Designing a minibinder for a Coprobacillaceae phage protein

The target is a phage protein from Coprobacillaceae, possibly a single domain of it: MELTINNQVYEFKAGIGFLRDANKRIQQKIEGTDRVKDVGLQYLIAGIIDGEIEDLIDTLDLMNKGCAPRLTKKQIENYIEEVEDIDKLFDEVLGFLKNANVSKRITKDLLRRVEEARKNQ

The starting minibinder is: MEYLSVSSPKQKKKLVKKATKILKKGDKYKKGDKFASELTAKEILYLRDMLELFSANKGDKEAQKVAKAIKKLLN

Backbone model:
Amino acid sequence: MELTINNQVYEFKAGIGFLRDANKRIQQKIEGTDRVKDVGLQYLIAGIIDGEIEDLIDTLDLMNKGCAPRLTKKQIENYIEEVEDIDKLFDEVLGFLKNANVSKRITKDLLRRVEEARKNQ
Amino acid sequence: MEYLSVSSPKQKKKLVKKATKILKKGDKYKKGDKFASELTAKEILYLRDMLELFSANKGDKEAQKVAKAIKKLLN
């Protein structure tokens, strides 16, 4: 995925590094053990679905982290403040997450669960 | 970073409180309360994760009650 920010093209990747960094944001105890599972990626994706600006910032930052040139979080914040169509940006990021190997299954499953919960009349 | 566990009584109370607030929101919406909103994707995900966490805590009656309420709301 690419964005043009201040006439410069920046790359965003949903790779293994993104998966690890996103997941470490939240840990859930596996009951009956001393182990945890890293569940943060699901909550970032949920934030994108919900239109949460803070989660959009964090997602773009983590996806750009392994790419060159590098963006700062401040540059991403400024871009988001100025973007003409913020809803389109959320849709682009969600679409990218739906198609990336590390996130497509989790994204599709979460979208399905939200749809099912809302159909519960 | 956030840590989701029922091993600490303090942490369990925090998780139960948040889950109960979301359950109340969901119940109000199903009953047609004009001030209630649909559950967000984050809230739905949180309830699903709390269902898993609380269901596994079989010796805790409060956790089992909350797990049952989550099942009722989401199913």
């Amino acid at each position: 995925m690419e964005l043009t920010i201040n006439n410069q093209v920046y790359e965003f990747k949903a790779g293994i590094g993104f998966l690890r960094d996103a997941n470490k944001r939240i840990q859930q105890k596996i009951e009956g053990t001393d182990r945890v599972k890293d569940v943060g990626l699901q909550y970032l994706i949920a934030g994108i679905i919900d239109g949460e600006i803070e989660d959009l910032i964090d997602t773009l930052d983590l996806m750009n982290k392994g790419c060159a040139p590098r963006l700062t979080k401040k540059q991403i914040e400024n871009y988001i403040e100025e973007v003409e169509d913020i809803d389109k940006l959320f849709d682009e990021v969600l679409g990218f997450l739906k198609n990336a190997n590390v996130s497509k299954r989790i994204t599709k499953d979460l979208l399905r669960r939200v749809e099912e919960a809302r159909k519960n009349q | 970073m956030e840590y989701l566990s029922v091993s600490s009584p303090k942490q369990k109370k925090k998780l139960v409180k948040k889950a109960t607030k979301i359950l109340k929101k969901g119940d109000k919406y199903k009953k047609g309360d004009k001030f209630a909103s649909e559950l967000t994707a984050k809230e739905i995900l949180y309830l699903r994760d709390m269902l898993e966490l609380f269901s596994a805590n079989k010796g805790d009656k409060e956790a089992q009650k909350v797990a049952k309420a989550i099942k009722k709301l989401l199913n």

All structures and binding changes here are computer predictions, not laboratory measurements.

With the starting design as the parent sequence, what follows from T to V at position 40, L to M at 45 and R to M at 48? T40 touches target D50, L45 meets target Q42, Y43 and L110, and R48 bonds to target Q42 and D109 while lying against R113. The variant ranks lower. The pose shifts, M45 misses target L110, and M48 keeps only R113, so lost polar bonds and looser packing may both contribute.

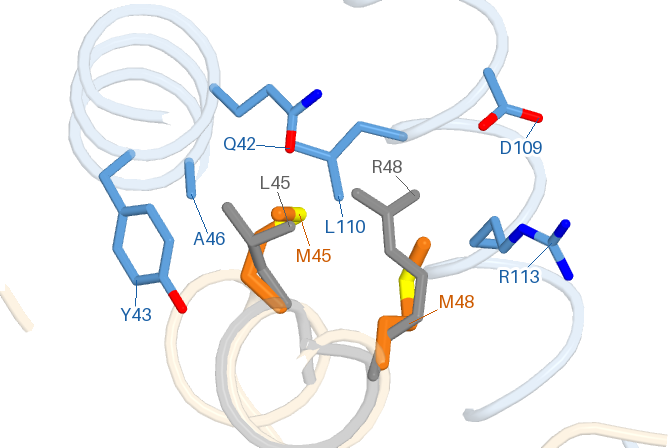
L to M at 45 and R to M at 48 near target Q42, Y43, D109, L110 and R113, with old side chains gray, new ones orange and target residues blue. In every panel, a dashed line is a polar contact in that particular model; the description keeps to bonds found in a majority of the models.

How does the binder respond to L to K at position 4 and L to I at 39? L4 rests on target I26 and Q28 and pairs its backbone with Q27 and K29, while L39's backbone bonds to target R118. The mutations are expected to reduce affinity. I39 keeps its bond, but K4 has no stable contact, the pose moves, and binder E2 loses its strand pairing. A charge probably suits the site beside target I26 poorly.

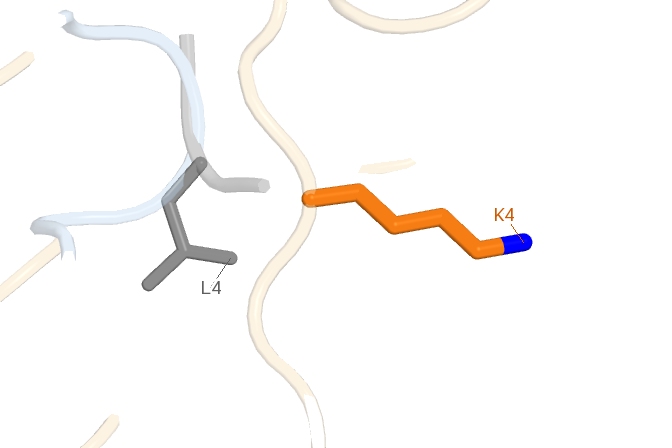
L to K at 4, with the old binder overlaid on the new pose.

What about Y to T at position 3, L to G at 45 and L to D at 73? Y3 lies across target Q27, K29 and V36, L45 sits against target Q42, Y43 and L110, and L73 has no lasting target contact. This set is predicted to be very damaging. T3 and G45 only graze the target. Glycine removes packing and favors helices poorly, and D73 might unsettle the binder's own fold.

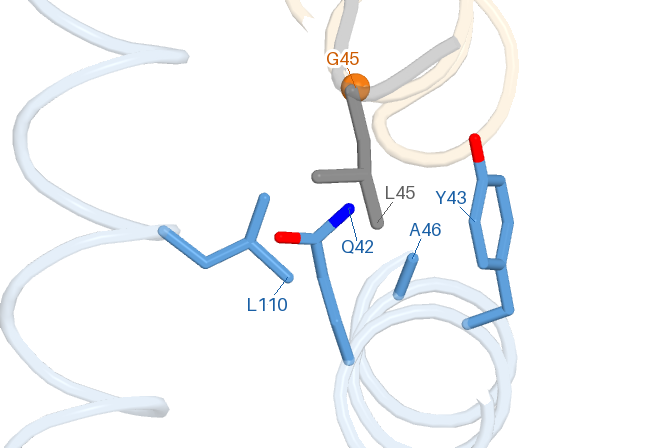
L to G at 45 near target Q42, Y43, A46 and L110.

What comes of M to Q at position 1, I to P at 44 and L to W at 45? M1 touches target R25, I44 meets target V114 and A117, and L45 lies against target Q42, Y43 and L110. The variant scores far below the parent sequence. No reliable pose emerges, so its contacts cannot be read. Proline may disrupt the helix, and tryptophan may be too bulky.

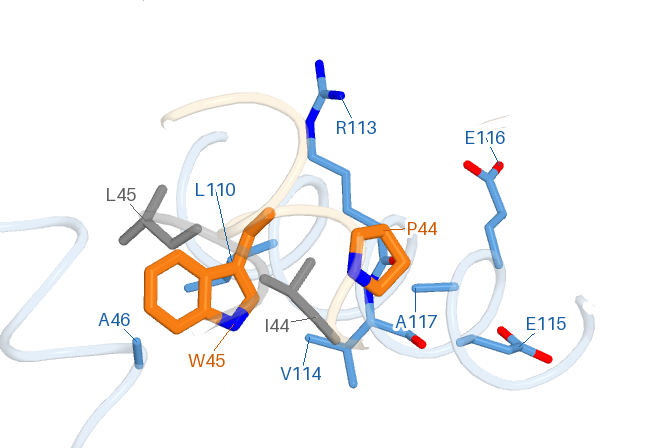
I to P at 44 and L to W at 45, overlaid on the earlier pose near target A46, L110, R113, V114 and A117.

How do A to K at position 41 and I to E at 44 fare? A41 nestles against target A46 and I49, with a backbone bond to D50, and I44 covers target V114 and A117. The pair is predicted to diminish binding. K41 keeps the bond but trades target I49 for V114, E44 makes no stable contact, and the binder's loop lets go of target R118. This nonpolar patch probably disfavors charges.

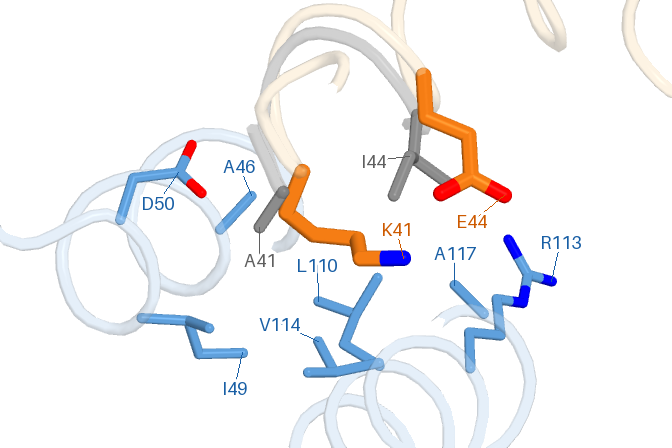
A to K at 41 and I to E at 44 near target A46, I49, D50, V114 and A117.

What is the effect of L to V at position 4, T to Q at 40 and E to I at 52? L4 lies along target I26 to K29, T40 touches target D50, and binder E52 forms a salt bridge with target K37. The design ranks lower. Q40 retains its contact, but I52 swaps the bridge for packing on target I30, and V4 now pairs with target K29 and E31. The strand has slipped out of register, perhaps because valine fills the original site less well.

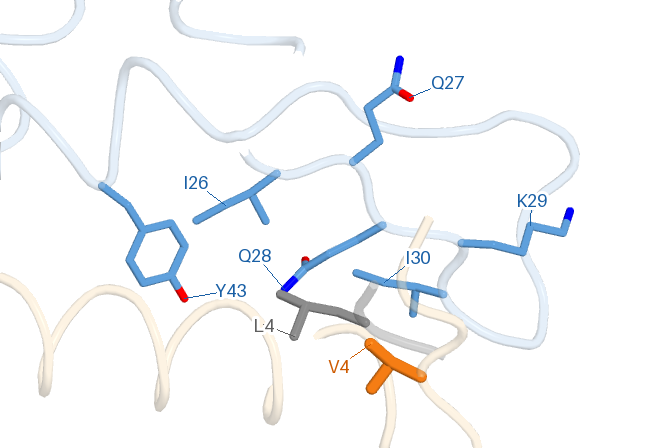
L to V at 4 beside target I26 to I30 and Y43.

How about L to E at position 4 and V to T at 6? L4 packs against target I26 and Q28, whereas V6 just brushes target E31. Affinity is expected to fall. E4 only skims target K29, T6 has no stable contact, and binder E2 again loses its pairing. With either charge faring poorly, position 4 seems to need a hydrophobic side chain.

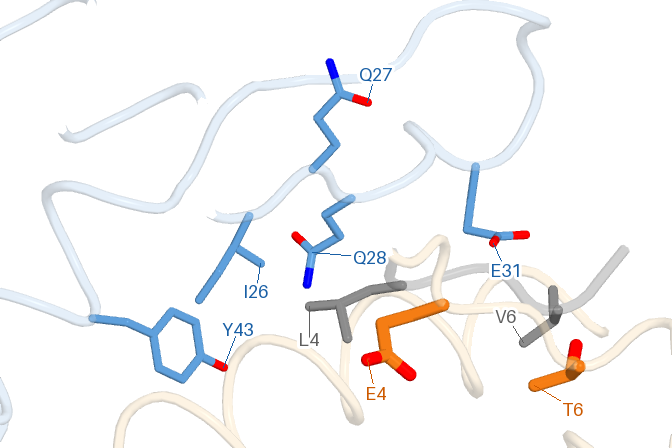
L to E at 4 and V to T at 6 near target I26, Q27, Q28, E31 and Y43.

What happens with Y to A at position 3, K to R at 30 and A to V at 56? Y3 covers target Q27, K29 and V36, K30 grazes target N120, and A56 touches target E31. The result scores below the parent sequence. R30 remains peripheral and V56 keeps its contact, but A3 hardly reaches target Q27. Lost aromatic packing is a plausible cause, though it is not isolated.

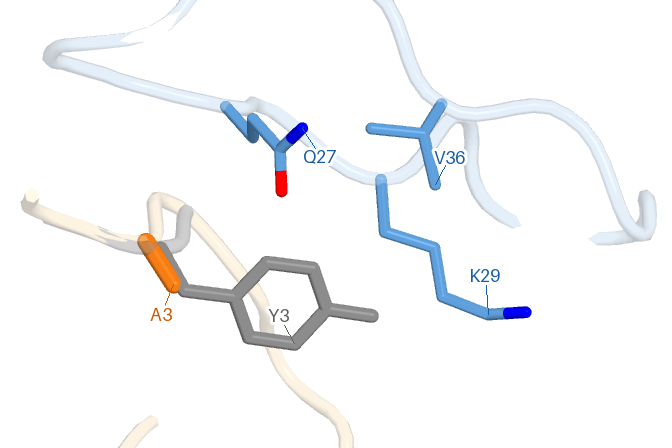
Y to A at 3 near target Q27, K29 and V36.

What follows from M to Q at position 1, L to F at 4 and E to R at 38? M1 rests on target R25, L4 on target I26 and Q28, and E38 on target R118. The combination is expected to enhance affinity and becomes the parent sequence. F4 preserves the strand pairing and packing while also reaching target Y43. Q1 makes only light contact and R38 sits near the like charge of target R118, so the larger hydrophobic ring is the likeliest, though unproven, explanation.

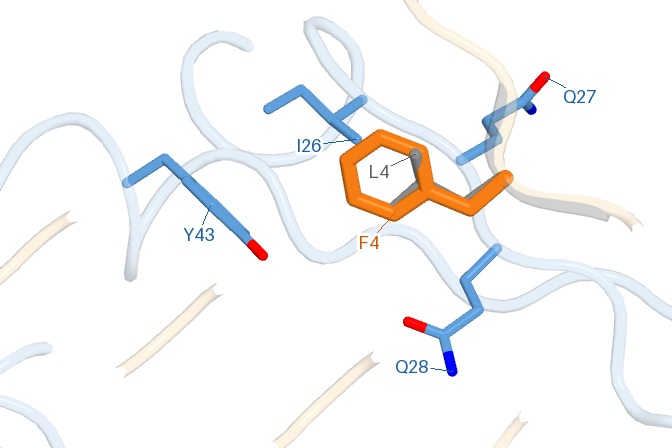
L to F at 4 near target I26, Q27, Q28 and Y43.

How does this parent sequence take E to L at position 2, V to Y at 6 and L to F at 39? E2 touches target I26 and pairs its backbone with R25 and Q27, V6 meets target E31, and L39 bonds to target R118. Binding is predicted to diminish sharply. Although F39 gains contact with target A117 and Q121, L2 loses the pairing, Y6 has no stable contact, and binder Y3 and F4 shed packing. Disruption of the strand probably outweighs the gain.

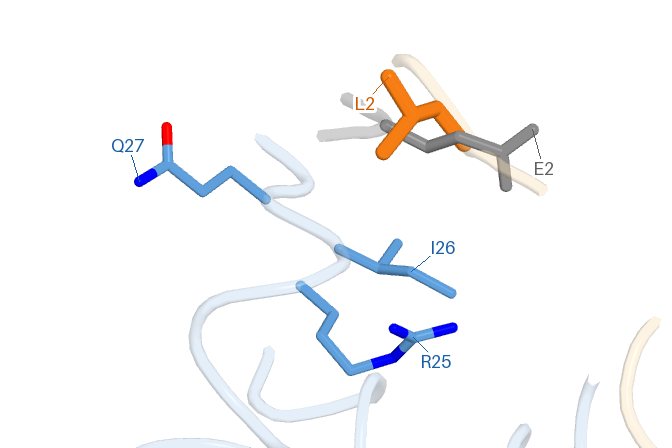
E to L at 2 near target R25, I26 and Q27.

What do R to E at position 48 and N to R at 57 bring? R48 lies near the like charge of target R113, and N57 has no lasting target contact. The pair is predicted to be advantageous and is carried into the parent sequence. E48 forms a salt bridge with target R113, and R57 forms another with target E31. Either or both charge matches could explain the gain, which comes despite binder L45 losing target L110.

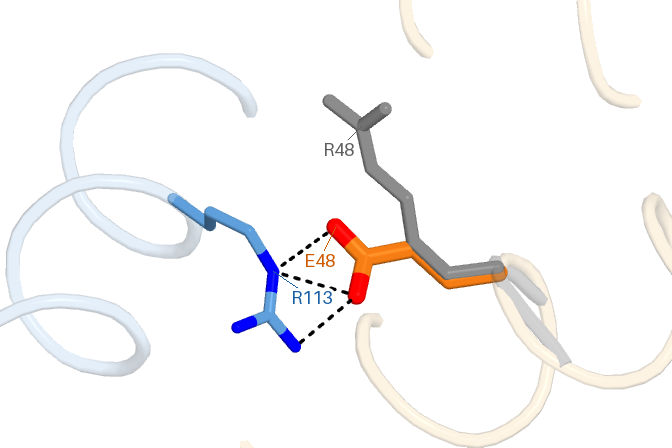
R to E at 48 beside target R113.

What is the result of L to K at position 39, K to R at 42 and E to K at 48? L39 touches target Q121 and bonds to R118, K42 forms salt bridges with target E52 and D55, and E48 pairs with target R113. The variant ranks much lower. K39 loses target Q121, and all those salt bridges disappear. Position 48 likely prefers an acid, and arginine may not reproduce lysine's geometry at 42.

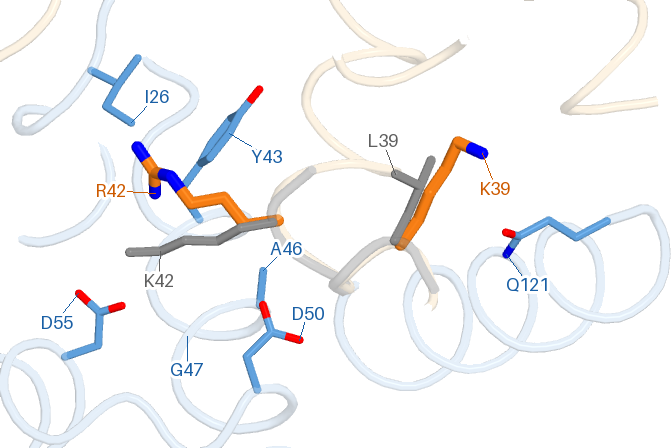
L to K at 39 and K to R at 42 near target Y43, D50, D55 and Q121.

What about Q to S at position 1 and Y to F at 46? Q1 brushes target K24 and R25, and Y46 grazes target Y43. Both are predicted to be tolerated, with the ranking about level, and the parent sequence stays. S1 rests on target R25 and F46 remains marginal, suggesting that neither the amide nor the tyrosine hydroxyl contributes much.

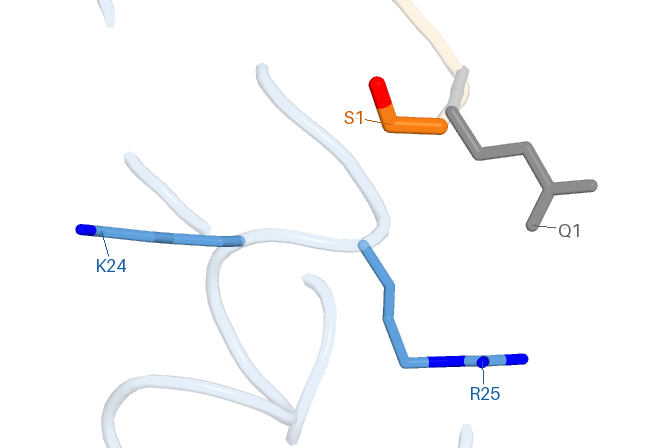
Q to S at 1 near target K24 and R25.

How does E to I at position 2 do alongside Y to F at 46? E2 pairs with target R25 and Q27 and touches I26, while Y46 only skims target Y43. The variant scores about the same and is not kept. I2 preserves those contacts, and F46 stays marginal. Backbone pairing seems to matter more than charge at position 2, so the earlier leucine result cannot simply reflect losing the acid.

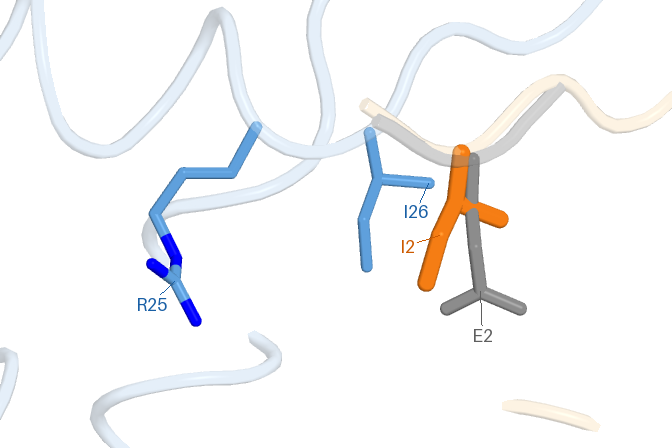
E to I at 2 near target R25 and I26.

What comes of Q to M at position 1, Y to E at 3 and R to E at 38? Q1 grazes target K24 and R25, Y3 covers target Q27, K29 and V36, and R38 lies against target R118. Affinity is expected to change little, and the parent sequence stands. M1 stays peripheral and E3 gives up most of the packing, but E38 gains a salt bridge with target R118. These effects may cancel, so tyrosine at 3 looks useful rather than essential.

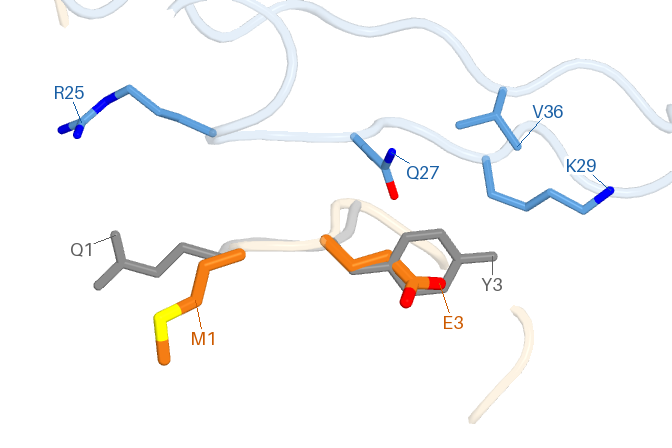
Q to M at 1 and Y to E at 3 near target R25, Q27, K29 and V36.

What happens with R to M at position 38 and D to A at 49? R38 touches target R118, and D49 hydrogen-bonds to target Q28 and Y43. The pair is predicted to be damaging. M38 keeps its packing without the charge repulsion, but A49 barely reaches either partner, so the lost hydrogen bonds are the likelier cause.

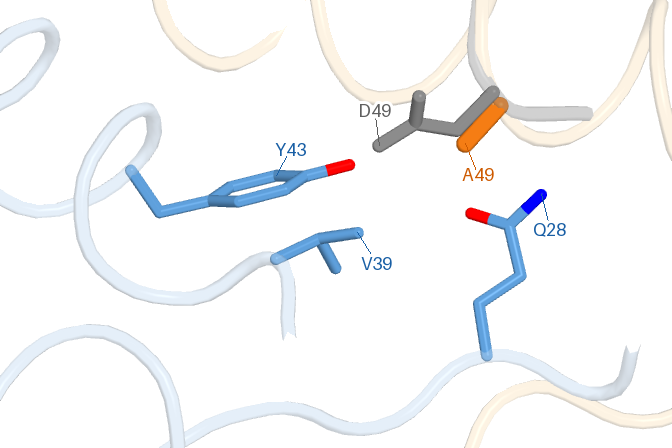
D to A at 49 near target Q28, V39 and Y43.

The best design ranks above the start and has a confidently predicted interface. It carries Q1, F4, R38, E48 and R57: QEYFSVSSPKQKKKLVKKATKILKKGDKYKKGDKFASRLTAKEILYLEDMLELFSARKGDKEAQKVAKAIKKLLN

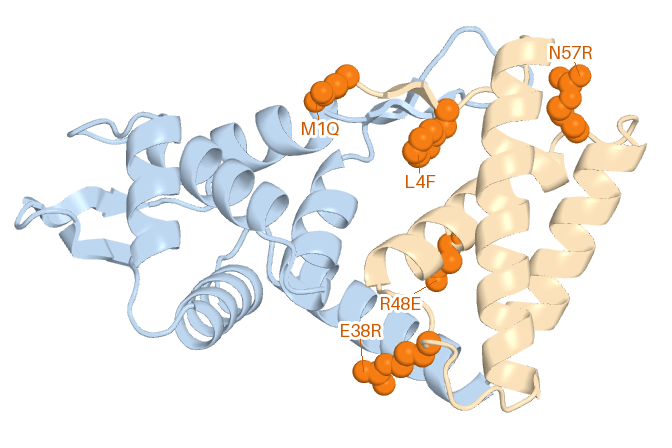
The final complex, with the target pale blue, the binder pale orange and side chains that differ from the start as orange spheres.

The predictions favor a binder strand at positions 2 to 4 paired with target R25 to K29. Position 4 does best with a large hydrophobic side chain, such as phenylalanine, against target I26, Q28 and Y43, and tyrosine at 3 adds packing. In the binder's helix, they favor a small A41 by target A46 and I49, a nonpolar I44 on target V114 and A117, and leucine at 45 against target Q42 and Y43.

Around this core, the favored designs match polar partners: binder K42 with target E52 and D55, binder E48 with target R113, binder D49 with target Q28 and Y43, binder E52 with target K37, and binder R57 with target E31. Positions 1 and 46 appear permissive. The predictions discourage charges at 4, 41 and 44, a positive charge at 48, proline at 44, very small or bulky residues at 45, and changes that disturb the strand pairing. Because the mutations come in groups, each single-position preference remains an inference.